Changing a minibinder against a DUF3253 domain-containing protein

The target, a DUF3253 domain-containing protein from Acetobacteraceae: MTSPSNADLSAEILRLATEAGPGKSISPSDVAQALAPPNQETDEKELWRGLLNRVRKVALALQAEGRIDILRKGKPVPAEEVRGVIRLRIRETA

The starting binder: SKEEKLKWLYDNADKVDDAIDFIIEEESVSKEERKRLAKIGVEGSKFVKKHRKEVLEDEELKDYGKELEMFGDEFEKIYKEANQ

Here is the predicted structure of the unmutated complex.
């Protein structure tokens, strides 16, 4: 019952990215850490690995919807170039 | 200089990206690729431990540092298993 849904992941990405603002970015680890219980010990790595995988997939969906940019080395990249270490940035609606 | 101190990670970031993809995506790859990718992860993890403060203060490298720290023990486990 403690696993976040894809909707929870989407909402948390948008919340953190919006809080950071369009001039800054966040990491998938920031999202996973916000959703993981702080006192977990033995399963924390597997939980975070699974969350990081899912954050990547939800981020791709959000980028396709025009809600965020996925960044590599400070530059927005298209979905097919997303790999490795990435950052996420809110896309201005106004 | 700060750039000279962190040069290994800047020069090898693309390889580290491959190792990070490997550990997060749980891709099935050859035995030789598992060993190669795990070795990169081990080297990266050790580098981050040695230069932790500088890595985590660098806007471009801090996420590399966090992910390498997160998976360091797993990289070492995979590398050890690959050498058996």
């Amino acid at each position: 019952m403690t696993s976040p849904s894809n909707a929870d992941l989407s909402a948390e990405i948008l919340r953190l990215a919006t809080e950071a603002g369009p001039g800054k970015s966040i990491s998938p680890s920031d999202v996973a850490q916000a959703l993981a219980p702080p006192n977990q010990e033995t399963d924390e790595k597997e939980l975070w690995r699974g969350l990081l995988n899912r954050v990547r997939k939800v981020a791709l969906a959000l980028q396709a919807e025009g809600r965020i940019d996925i960044l590599r080395k400070g530059k927005p990249v298209p979905a097919e170039e997303v790999r490795g270490v990435i950052r996420l940035r809110i896309r201005e609606t106004a | 200089s700060k750039e000279e101190k962190l040069k290994w990670l800047y020069d090898n970031a693309d390889k580290v990206d491959d190792a990070i993809d490997f550990i997060i995506e749980e891709e099935s790859v050859s035995k030789e690729e598992r060993k190669r990718l795990a070795k990169i992860g081990v080297e990266g993890s050790k580098f981050v431990k040695k230069h932790r403060k500088e890595v985590l203060e660098d806007e471009e490298l801090k996420d590399y540092g966090k992910e390498l720290e997160m998976f360091g023990d797993e990289f070492e486990k995979i590398y050890k298993e690959a050498n058996q």

Every structure and outcome here is a computed prediction, and none comes from a measurement.

With the starting binder as the parent sequence, what happens on changing its Glu74 to Asp, shortening a helix 3 side chain that forms a salt bridge with target Arg49?

Prediction: Expected affinity stays about the same, and the parent sequence is retained. Asp74 still pairs with Arg49, so either acid seems able to reach it.

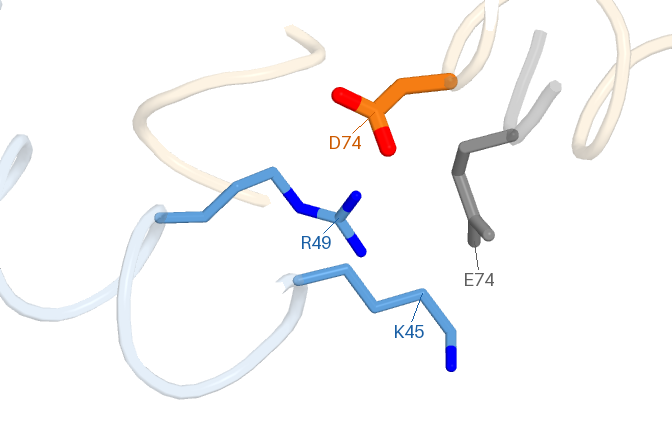
Binder Glu74 to Asp, with the old side chain in gray, the new one in orange, and target Lys45 and Arg49 in blue. Dashes in these pictures mark polar contacts in a single prediction; the discussion ignores those that don't recur across predictions.

Binder Ala19, in helix 1, has no lasting contact with the target. What comes of changing Ala19 to Val?

Prediction: Predicted affinity rises, and this candidate becomes the parent sequence. Val19 makes no lasting contact either, but binder Asp17 now rests against target Arg83. The larger side chain may help position the helix.

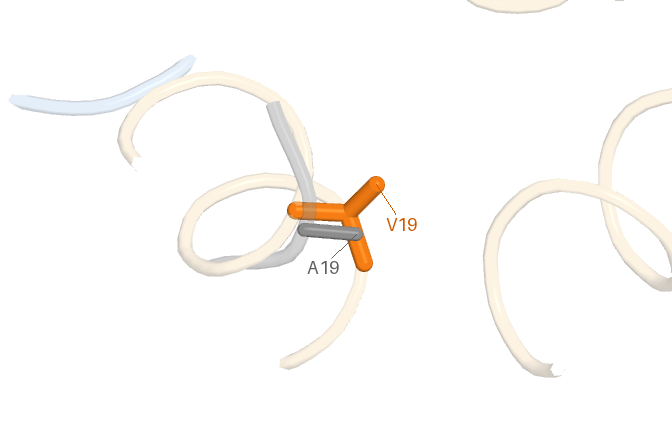
Binder Ala19 to Val, with no target residue near enough to draw.

In helix 3, binder Asp63 lies against target Arg87 and forms a salt bridge with it. How does Asp63 to Ser fare?

Prediction: The candidate is expected to be a weaker binder and is set aside. Ser63 hydrogen bonds to Arg87, but a neutral hydroxyl is probably a poor substitute for a negative charge.

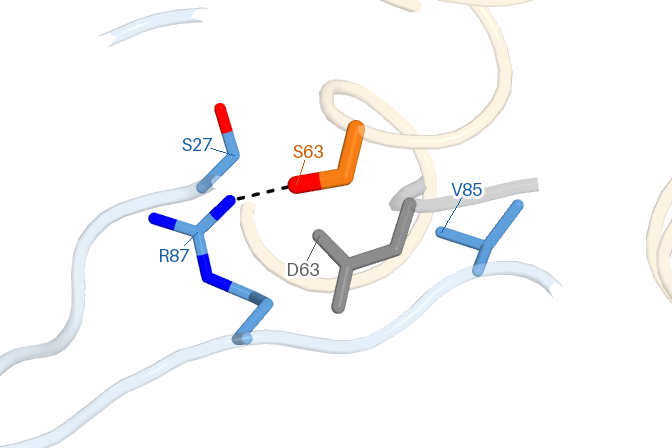
Binder Asp63 to Ser, with target Ser27, Val85 and Arg87.

Binder Asp21, in helix 1, pairs with target Arg56, touches Arg83 and hydrogen bonds to the Gly84 backbone. What does Asp21 to Glu do?

Prediction: It is expected to reduce affinity. Glu21 keeps those contacts, but binder Asp17 loses its packing and salt bridge with target Arg83. Fitting the longer acid may disturb this neighbor, outweighing new hydrogen bonds elsewhere to target Asn53.

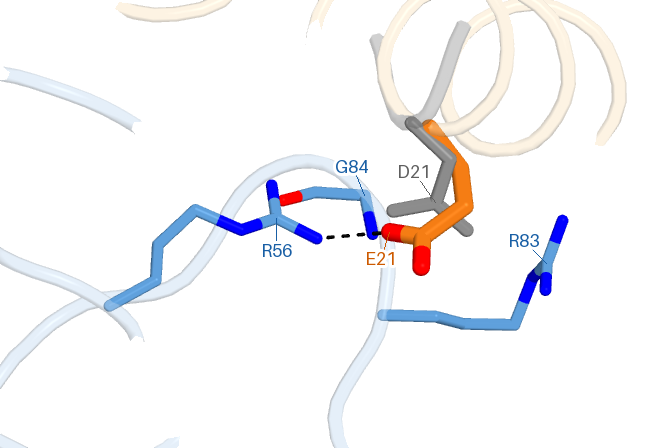
Binder Asp21 to Glu, with target Arg56, Arg83 and Gly84.

Binder Asp17, also in helix 1, forms salt bridges with target Arg72 and Arg83, lies against Gly84 and hydrogen bonds to the Val85 backbone. What follows from Asp17 to Leu?

Prediction: Predicted affinity falls sharply. The complex cannot be modelled reliably, so the new contacts are unknown. A likely cause is that the leucine side chain offers neither charge nor hydrogen bonding.

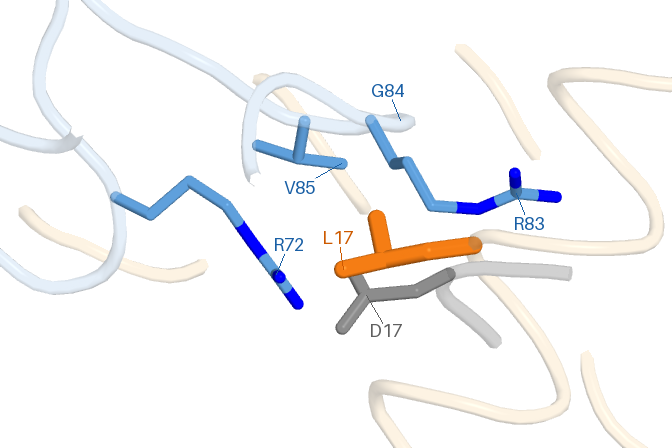
Binder Asp17 to Leu, with target Arg72, Arg83, Gly84 and Val85.

What about Ile24 to Lys, near the end of binder helix 1, where the isoleucine nestles against target Leu52 and Asn53?

Prediction: This candidate is expected to be a much weaker binder. Lys24 keeps only the Leu52 contact. It probably packs less well than branched isoleucine, and brings positive charge near the target's arginines.

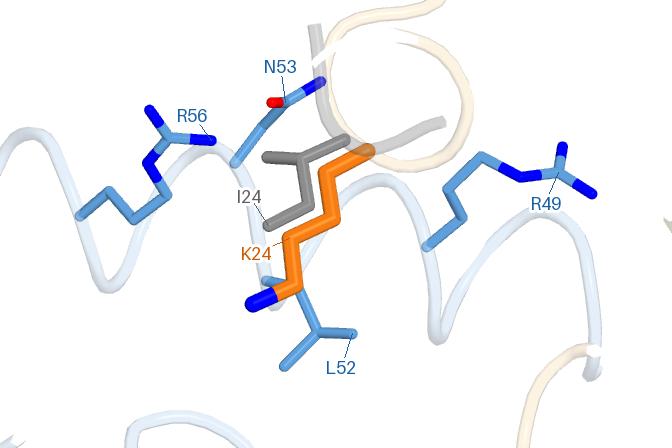
Binder Ile24 to Lys, with target Arg49, Leu52, Asn53 and Arg56.

Back at the binder acid paired with target Arg87, what is the effect of Asp63 to Ala?

Prediction: Predicted affinity falls. Ala63 still touches Arg87 but cannot form the salt bridge. As with serine, the missing charge seems to be the cost.

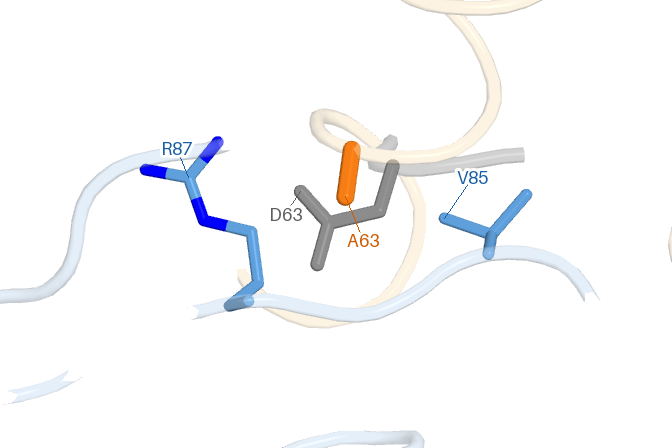
Binder Asp63 to Ala, with target Val85 and Arg87.

Binder Lys77, in helix 3, makes no persistent contact with the target. Does reversing its charge, Lys77 to Glu, matter?

Prediction: The change is expected to enhance affinity and joins Val19 in the parent sequence. Glu77 gains no persistent partner, so contacts do not explain the result. A more negative binder may suit this positively charged site at longer range.

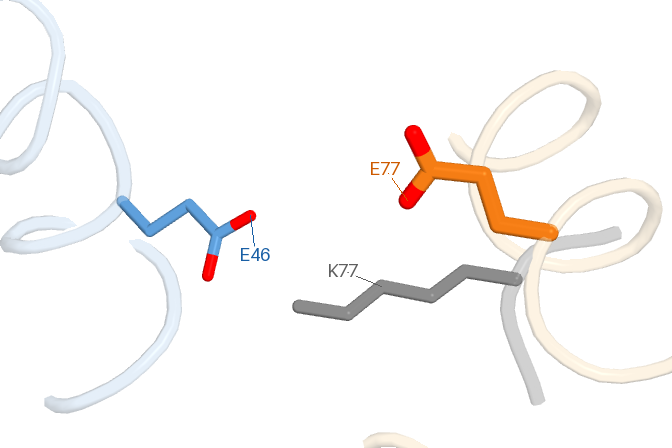
Binder Lys77 to Glu, with target Glu46.

In helix 1, binder Asp14 meets target Arg83 through a salt bridge and a backbone hydrogen bond. How does Asp14 to Tyr compare?

Prediction: A large fall in affinity is predicted. Tyr14 only grazes Arg83. Binder Asp21 picks up a salt bridge to that arginine, apparently too little to make up for the lost acid.

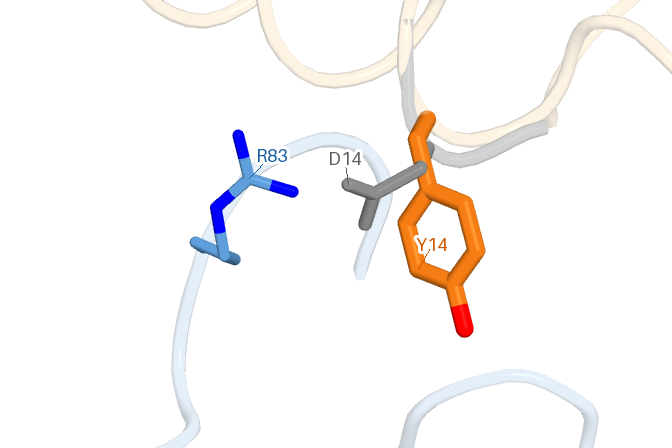
Binder Asp14 to Tyr, with target Arg83.

What happens with Asp17 to Gly, which removes the binder side chain lying among target Arg72, Arg83, Gly84 and Val85?

Prediction: It is expected to reduce affinity greatly. Gly17 merely brushes Gly84, and new salt bridges from binder Asp14 to target Arg72 and Lys73 do not appear to compensate. Glycine may also loosen the helix.

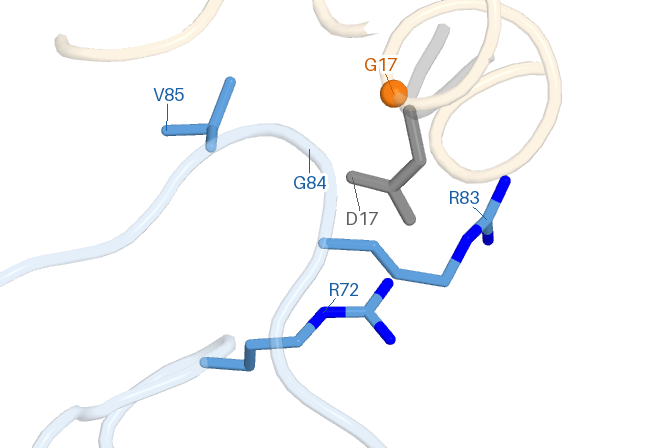
Binder Asp17 to Gly, with target Arg72, Arg83, Gly84 and Val85.

Binder Lys66, in helix 3, sits close to target Arg87, which is also positive. What does Lys66 to Arg bring?

Prediction: Predicted affinity falls steeply. Arg66 remains beside Arg87, and its bulkier charged group may worsen the repulsion, though the contacts do not account for the size of the drop.

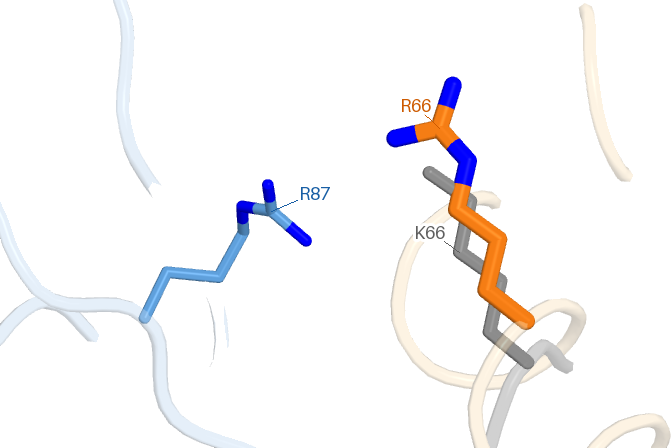
Binder Lys66 to Arg, with target Arg87.

And what does Lys66 to Glu bring, at the same binder position beside target Arg87?

Prediction: This candidate is expected to be a stronger binder and becomes the parent sequence. Glu66 forms a salt bridge with Arg87, as binder Glu67 now does, while binder Asp63 adds a backbone hydrogen bond to it. Turning repulsion into attraction seems to gather these acids around the arginine.

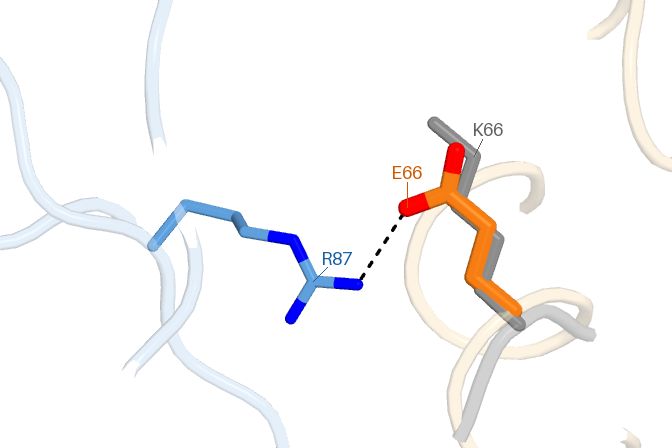
Binder Lys66 to Glu, with target Arg87.

Binder Ile23, in helix 1, makes a backbone hydrogen bond to target Arg49. What results from Ile23 to Asp?

Prediction: The expected result is a far weaker binder. Despite its opposite charge, Asp23 hardly reaches Arg49, and binder Phe71 loses contact with that arginine. Isoleucine may support the binder's own packing in a way aspartate cannot.

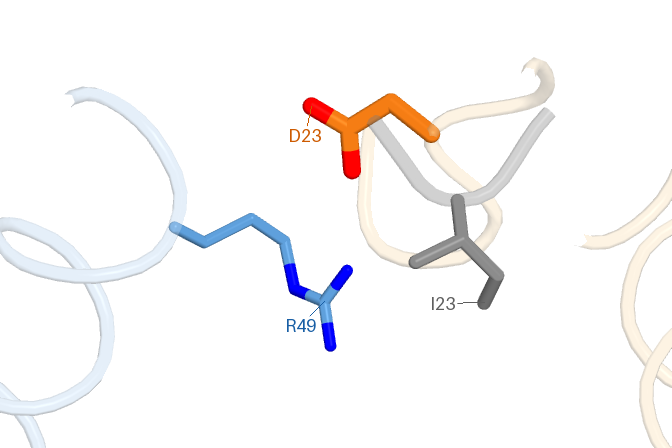
Binder Ile23 to Asp, with target Arg49.

How does Asp17 to Glu fare, lengthening the binder acid that engages target Arg72, Arg83, Gly84 and the Val85 backbone?

Prediction: Predicted affinity falls a long way. Glu17 keeps the salt bridges but loses the hydrogen bond to Val85, and binder Ile20 comes away from target Gly84 and Val85. Together with leucine and glycine, this suggests that the position needs both the charge and the short reach of aspartate.

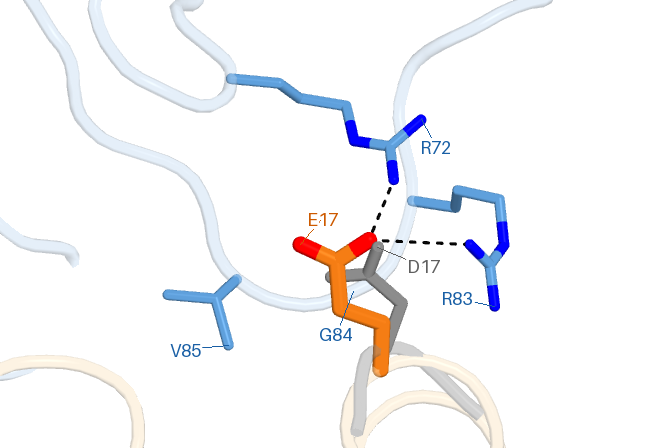
Binder Asp17 to Glu, with target Arg72, Arg83, Gly84 and Val85.

What of Asp21 to Trp, placing a large aromatic side chain where the binder meets target Arg56, Arg83 and Gly84?

Prediction: The change is expected to reduce affinity severely. No trustworthy bound arrangement emerges, leaving the contacts uncertain. Tryptophan removes the charge and probably crowds a spot where even glutamate seems too long.

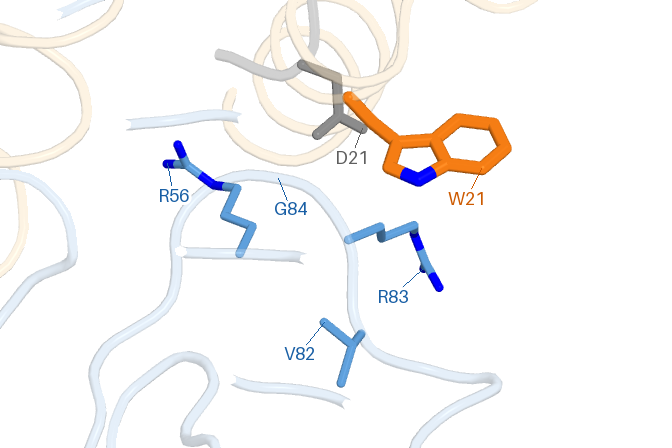
Binder Asp21 to Trp, with target Arg56, Val82, Arg83 and Gly84.

Binder Asp63 now shares target Arg87 with binder Glu66 and Glu67. What does Asp63 to Phe do in this setting?

Prediction: The candidate is expected to be a much weaker binder. Phe63 leans on Arg87 without a salt bridge, and Glu67 loses its hold on the arginine too. Beyond removing charge, as serine and alanine do, the ring may disrupt the acidic cluster.

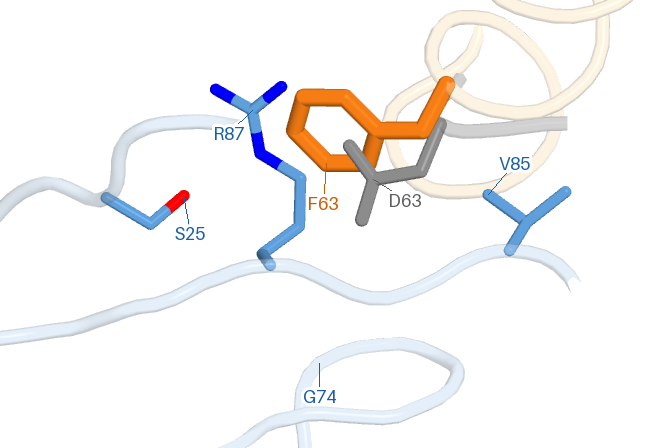
Binder Asp63 to Phe, with target Ser25, Gly74, Val85 and Arg87.

In helix 3, binder Glu67 lies against target Val85 and pairs with Arg87. What follows from Glu67 to Ala?

Prediction: Predicted affinity falls. Ala67 scarcely contacts Val85, and binder Asp63 loses its backbone hydrogen bond to Arg87. Glutamate probably contributes both packing and charge here.

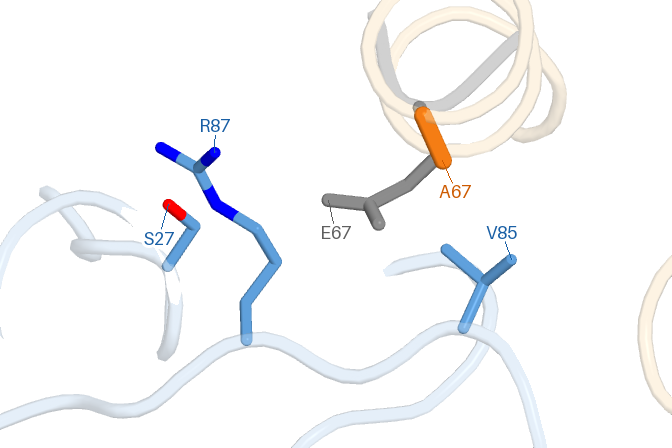
Binder Glu67 to Ala, with target Ser27, Val85 and Arg87.

Binder Val16, in helix 1, makes only glancing contact with target Val85. What is the effect of Val16 to Ala?

Prediction: It is expected to reduce affinity substantially. Ala16 has no lasting target contact, but losing so faint a touch hardly explains the large drop. Valine may instead brace the binder's fold.

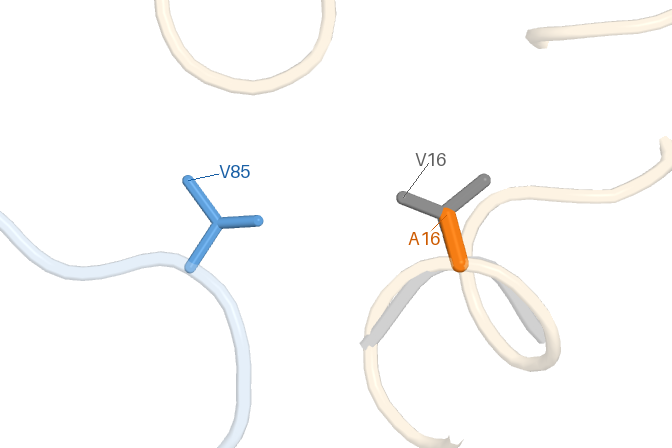
Binder Val16 to Ala, with target Val85.

The best design overall carries Ala19 to Val, Lys66 to Glu and Lys77 to Glu. It is expected to be a much stronger binder than the start, and its interface is modelled with confidence.

Its sequence: SKEEKLKWLYDNADKVDDVIDFIIEEESVSKEERKRLAKIGVEGSKFVKKHRKEVLEDEELKDYGEELEMFGDEFEEIYKEANQ

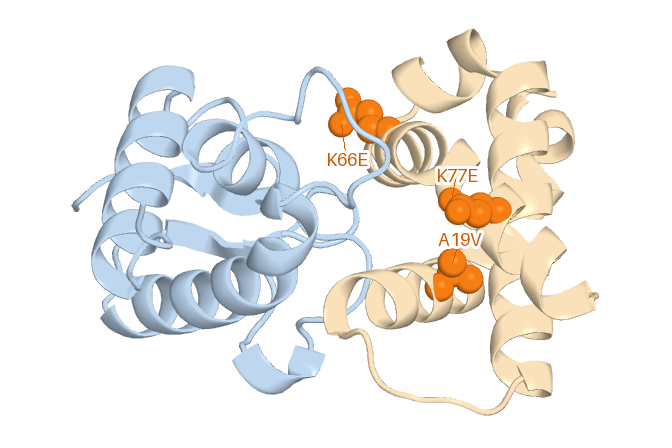
The final complex, with the target in pale blue, the binder in pale orange and the changed side chains as orange spheres.

The predictions favor an acidic binder face matched to the target's arginines. On binder helix 1, that means short aspartates at 17 and 21, which pair with target Arg72, Arg83 and Arg56 while hydrogen bonding to the Gly84 and Val85 backbone, along with binder Asp14 beside target Arg83. On helix 3, they favor acids at 63, 66 and 67 around target Arg87, accept either acid at 74 opposite target Arg49, and prefer glutamate to lysine at 77.

They also favor branched hydrophobic side chains in the binder: Ile24 against target Leu52, and Val16, Val19 and Ile23, probably as structural support. They argue against positive charge at binder positions 24 and 66, against lengthening the aspartates at 17 and 21, against trading the interface acids for neutral residues, and against shrinking Val16 or putting aspartate at 23.